The target was endoplasmic reticulum aminopeptidase 1-like from Euteleosteomorpha, possibly a single domain of it: MKTQDLPDVVVSVSKNPHGYQLAWDFLRANWHTMIKKFDLGSSTISYLVTGVTNQYSTREMLDEVRSFFGSLTEETGSEMRCILQAYETIEDNIRWMDKNLPLLQAWLDKRNRRVSHEDL

The starting nanobody, numbered sequentially along the chain, was: QVQLVESGGGSVQAGGSLRLSCAASGSISNKYILGWFRQAPGKEREGVAALFTRTGFTYYANSVKGRFTVSLDNAKNTVYLQMNSLKPEDTALYYCAALELGNSGGDDPDDPDYWGQGTQVTVSA

All structures and outcomes here came from computation, not from laboratory measurement.

T55V improved the modelled interface. In the binder's CDR2, threonine had packed against target S57, W96 and M97, with a backbone hydrogen bond to target Y20. Valine lost that bond but kept the packing and added target N93, while binder G56 gained a backbone hydrogen bond to target Q55. A methyl in place of the hydroxyl probably suited the greasy W96 and M97. This variant became the running best.

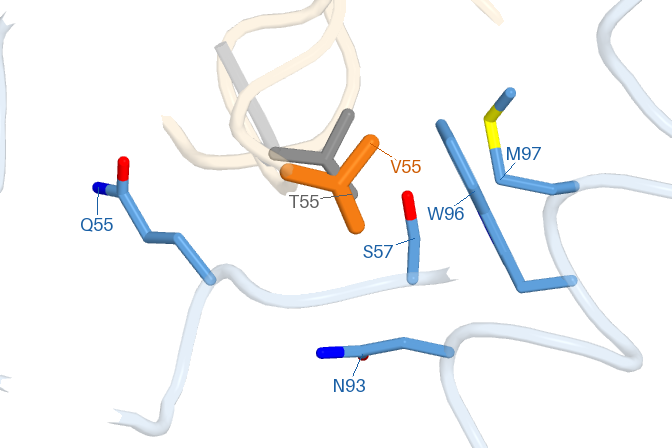
T55V beside target Q55, S57, N93, W96 and M97, with the old side chain gray, the new one orange and target residues blue. These views use one predicted model apiece and draw its polar contacts as dashes; a bond that most other predictions lack is treated as absent in the text.

V55I+A97F sent computed binding sharply down. Binder V55 had sat against target W96 and M97, and A97, in CDR3, against target W107, but the variant could not be placed reliably. Both changes added bulk, so either might have crowded the interface. Neither was kept.

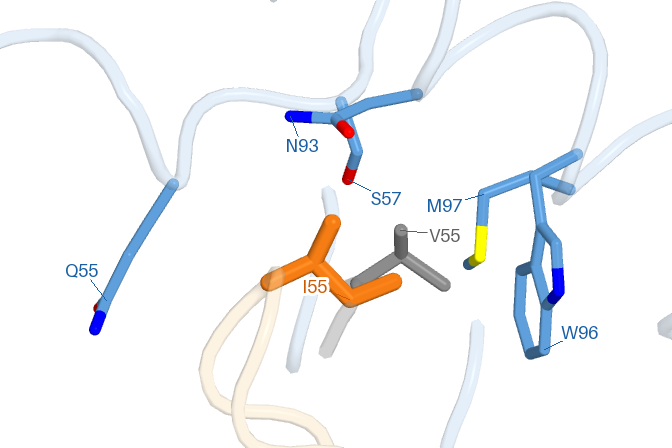
V55I with target Q55, S57, N93, W96 and M97.

D111Y left computed binding about level. The CDR3 aspartate had no stable contact, and the tyrosine reached target L103. That added packing brought no clear benefit, and the running best stood.

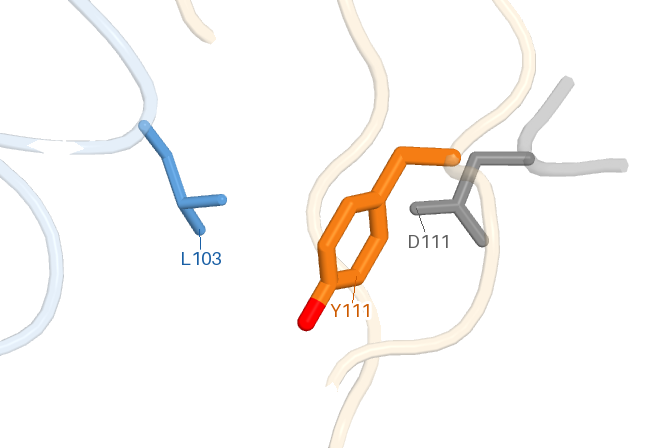
D111Y with target L103.

R54W+D107Q made a much poorer predicted binder and was dropped. Tryptophan still lay against target W96 but lacked the hydrogen bond that the CDR2 arginine had made to target N93. In CDR3, where D107 had no steady partner, glutamine only grazed target L103. Binder A50 and Y59 also lost packing on target L104, and A50 on L108. The missing bond was a plausible cause, though the changes were not separated.

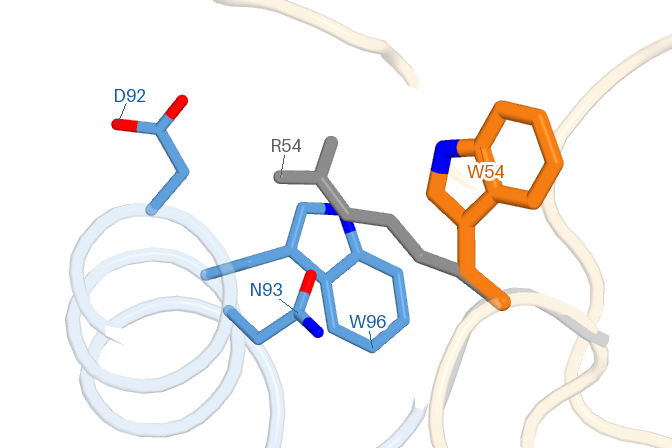
R54W with target D92, N93 and W96.

With V55Y+D107E, the modelled interface deteriorated greatly, and both changes were discarded. Tyrosine kept valine's partners and hydrogen-bonded to target N93, and the glutamate reached target K99. However, binder R54 lost its own bond to N93, G56 its backbone bond to target Q55, and Y59 its contact with target Q105. The large ring may have displaced its CDR2 neighbours.

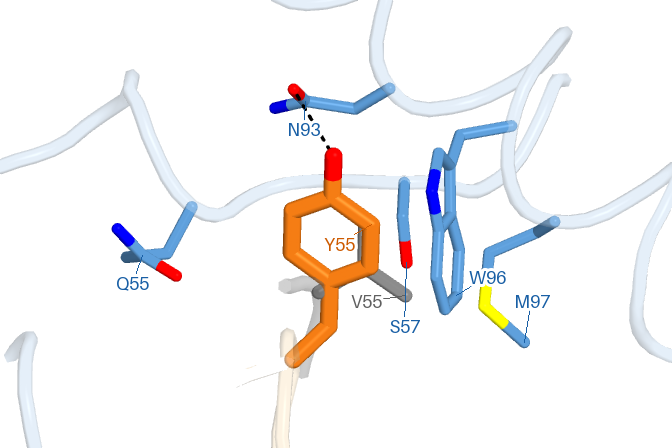
V55Y with target Q55, S57, N93, W96 and M97.

Computed binding went down with F52M, which was not kept. The CDR2 phenylalanine had spanned target W96, M97, N100, L101 and L104, and methionine no longer reached L101. Binder F57 picked up target L104, but A50 and Y59 lost it, and G56 lost its backbone bond. A flexible chain probably filled this hydrophobic patch less well than a flat ring.

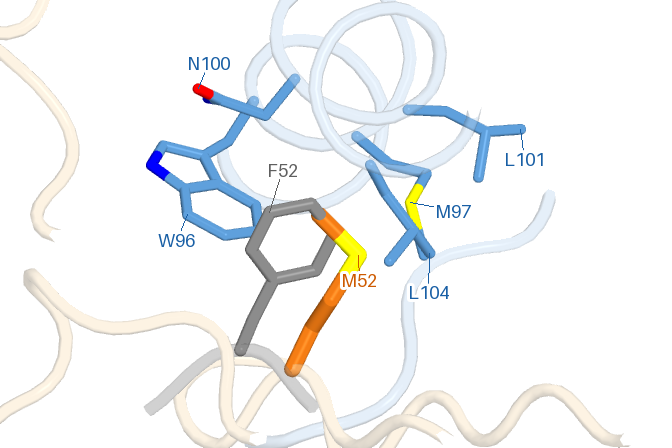
F52M with target W96, M97, N100, L101 and L104.

G106I gave a poorer predicted binder and was set aside. The CDR3 glycine had only brushed target L103, whereas isoleucine packed on L103 and L104 and made a backbone hydrogen bond to target N100. Binder L51 also reached target P17. Yet binder A50 lost target L104 and L108, and F52 lost target L101, suggesting that the new bulk came at the expense of established packing.

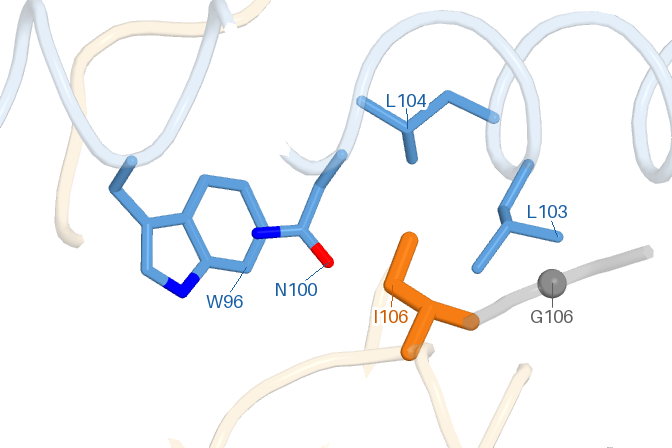
G106I with target W96, N100, L103 and L104, the old binder laid onto the new pose.

Y59K+L101R+D107V brought computed binding far down and was dropped. Binder Y59, in CDR2, had packed on target L104, Q105 and L108, and binder L101, in CDR3, on target W96 and L103, while D107 had no steady partner. No dependable pose emerged. Placing charges against these mostly hydrophobic surfaces was a likely problem, but no single change could be blamed.

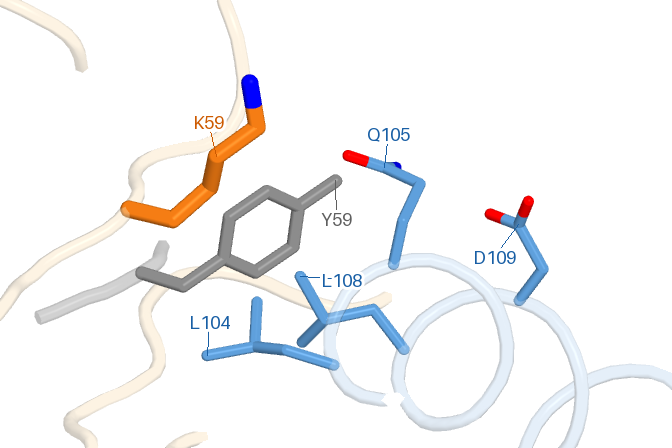
Y59K with target L104, Q105, L108 and D109.

G106S made little difference to the modelled interface. The serine had no lasting contact where glycine had skimmed target L103, so a small side chain seemed tolerated here. The running best remained the T55V design.

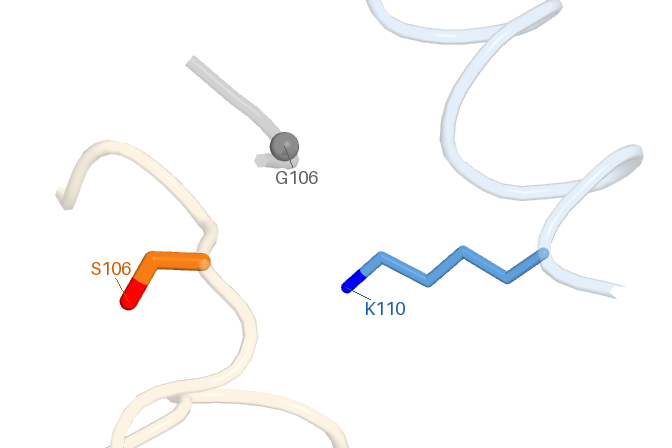
G106S with target K110, the old binder laid onto the new pose.

F52M+P112K was a poorer predicted binder and was not carried forward. Methionine again missed target L101, binder A50 lost target L104 and L108, and G56 lost its backbone bond. Neither proline nor lysine at CDR3 position 112 engaged the target steadily, so the result resembled that of F52M alone.

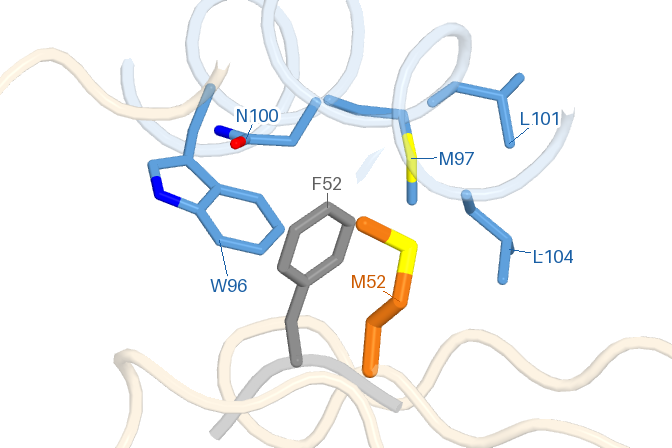
F52M with target W96, M97, N100, L101 and L104.

R54M by itself made computed binding fall steeply and was rejected. Arginine had packed on target W96 and hydrogen-bonded to target N93, and with methionine the complex had no trustworthy pose. Like tryptophan earlier, methionine offered a hydrophobic surface without the guanidinium group, suggesting that arginine's polar tip mattered.

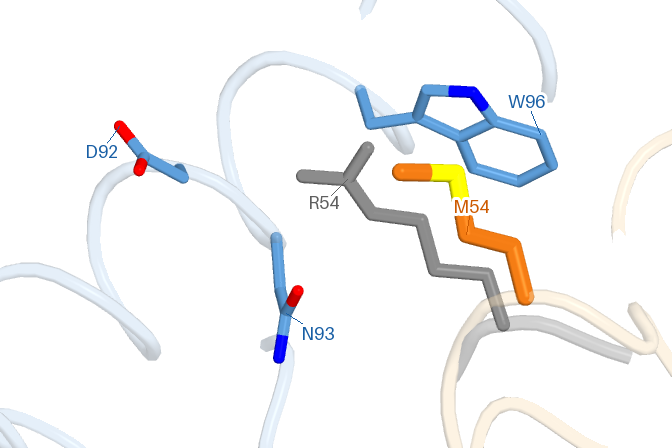
R54M with target D92, N93 and W96.

The modelled interface deteriorated severely with A50Y+Y59I, and the pair was dropped. Both CDR2 residues had rested on target L104 and L108, and the variant's placement was too uncertain to show new contacts. Tyrosine may not have fitted in alanine's space, or isoleucine may have covered too little of the surface left by Y59.

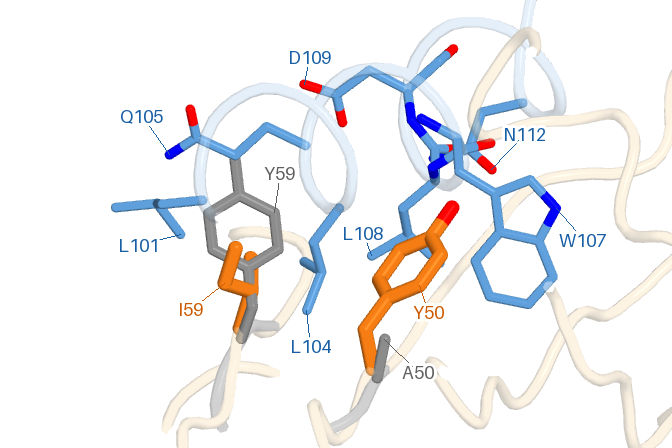
A50Y+Y59I with target L101, L104, Q105, W107, L108, D109 and N112, the variant laid onto the earlier design's pose.

Y59F lowered computed binding and was not kept. Phenylalanine retained target L108 but lost L104 and Q105. Binder A50 also lost both leucines, although F57 gained L104. Only a hydroxyl had been removed, so it may have helped seat the ring, though the contacts did not show how.

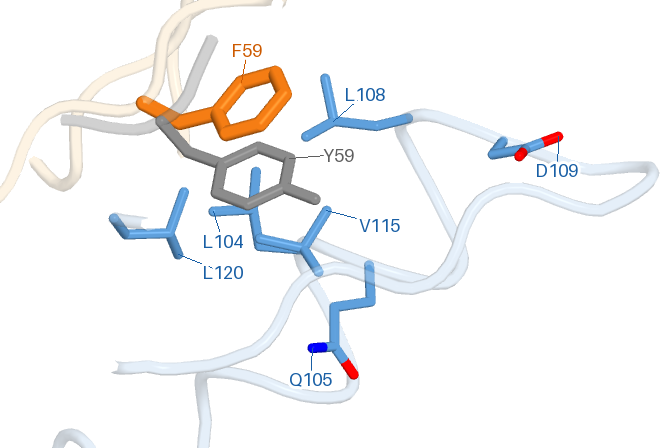
Y59F with target L104, Q105, L108, D109, V115 and L120.

F52L+F57R produced a far poorer predicted binder and was discarded. Leucine lost target N100 and L101, and arginine traded the CDR2 phenylalanine's packing on target M97 and L101 for a hydrogen bond to target S57. The pose shifted, with binder V55 gaining a backbone bond to target Y20 and G56 losing its bond to target Q55. Removing both rings probably left the hydrophobic patch poorly covered.

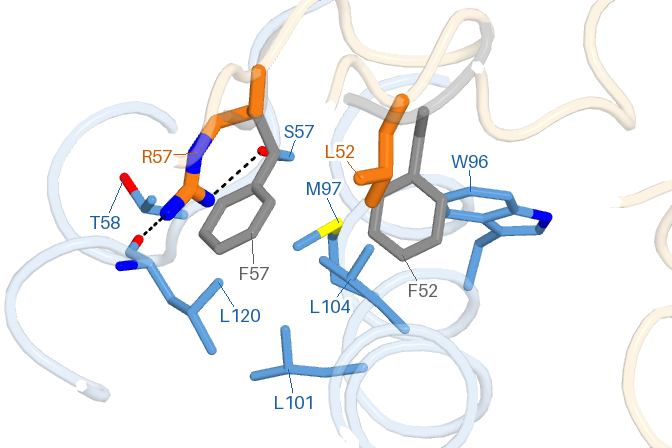
F52L+F57R with target S57, T58, W96, M97, L101, L104 and L120.

G56K+F57Y raised computed binding. Lysine kept glycine's backbone bond to target Q55, packed on target Y20, Q55 and Y56, and hydrogen-bonded to Q55 and the backbone of target S14. Tyrosine preserved the packing on target M97 and L101. Elsewhere, binder T53 gained a backbone bond to Q55, I33 reached target L103, and S71 reached target P17. The new contacts centred on lysine, though its effect was not isolated. Both changes joined T55V in the running best.

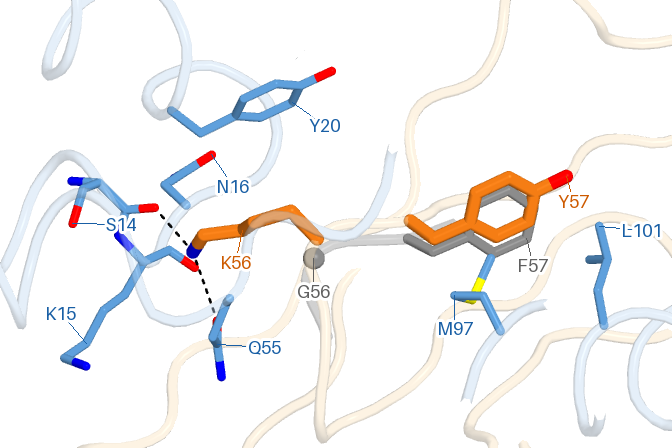
G56K+F57Y with target S14, K15, N16, Y20, Q55, M97 and L101.

On this background, D111Y again left computed binding essentially unchanged and was not adopted. Tyrosine packed on target L103, which aspartate had only grazed, while framework T69 lost target H18.

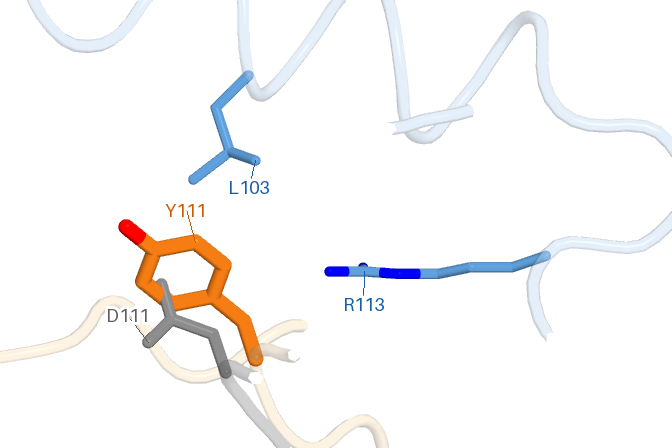
D111Y with target L103 and R113.

With V55A+Y57R+G105D, computed binding dropped a long way, and the running best stayed as it was. Alanine and arginine each touched only target M97, giving up target S57, N93 and W96 in the first case and target L101 in the second. The CDR3 aspartate, like the glycine before it, hardly met target K99. Binder T53 lost its bond to target Q55, and K56 its bond to target S14. Thinner CDR2 packing was a likely contributor.

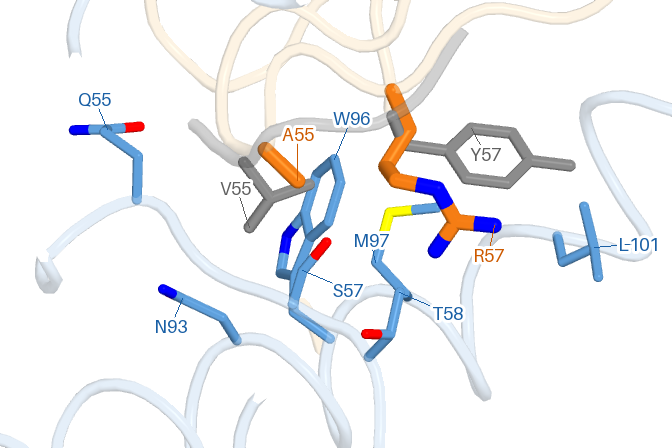
V55A+Y57R with target Q55, S57, T58, N93, W96, M97 and L101.

K56L+G106S+D113E was a better predicted binder and became the running best. Leucine gave up lysine's side-chain hydrogen bonds but kept the backbone bond and the packing on target Y20, Q55 and Y56, adding target K15. A positive charge therefore seemed unnecessary there. In CDR3, D113 had by then only brushed target W107, whereas the longer glutamate hydrogen-bonded to it and formed a salt bridge with target R113, as aspartate had in the starting design. Serine only skimmed target L103. Binder Y57 also gained target L104, and Y59 a hydrogen bond to target D109. The credit could not be divided, although G106S alone had earlier been neutral.

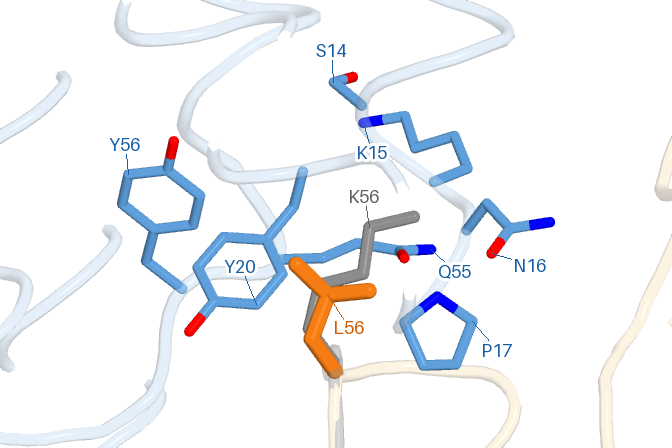
K56L with target S14, K15, N16, P17, Y20, Q55 and Y56.

That variant was the best overall, a far better predicted binder than the start, with a confidently modelled interface. It carried T55V+G56L+F57Y+G106S+D113E: QVQLVESGGGSVQAGGSLRLSCAASGSISNKYILGWFRQAPGKEREGVAALFTRVLYTYYANSVKGRFTVSLDNAKNTVYLQMNSLKPEDTALYYCAALELGNSGSDDPDDPEYWGQGTQVTVSA

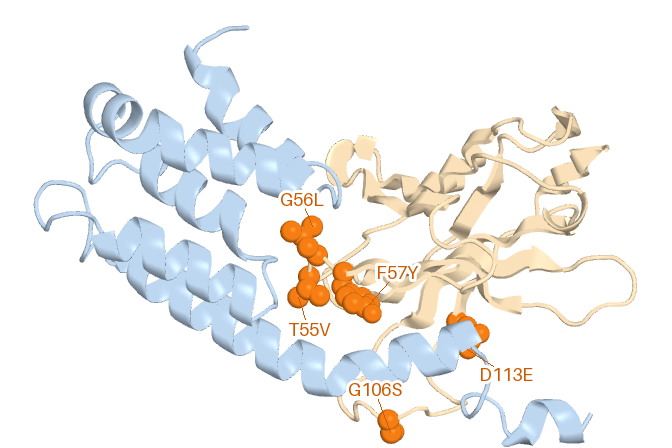
The final complex, with the target pale blue, the binder pale orange and side chains that differ from the start as orange spheres.

Overall, the predictions favored covering the target's hydrophobic helical surface from W96 to L108, chiefly with CDR2. On the binder, that meant phenylalanine at 52, an aromatic ring at 57, tyrosine at 59, compact valine at 55, and arginine at 54 to reach target N93. Binder I33, F37, A50, A97, L99 and L101 completed the packing, though none was changed on its own. At the edges, the favored designs had a packing side chain such as leucine at binder 56, its backbone bonded to target Q55, and glutamate at binder 113, facing target W107 and R113.

The predictions argued against replacing binder R54 with a hydrophobic residue, losing the ring at 52 or the hydroxyl at 59, and putting isoleucine at 106. Combinations that enlarged binder 50, 55 or 97, shrank 55, or put charges at 57, 59 or 101 also fared badly. Added contacts offered no predicted gain when established CDR2 packing was lost in exchange.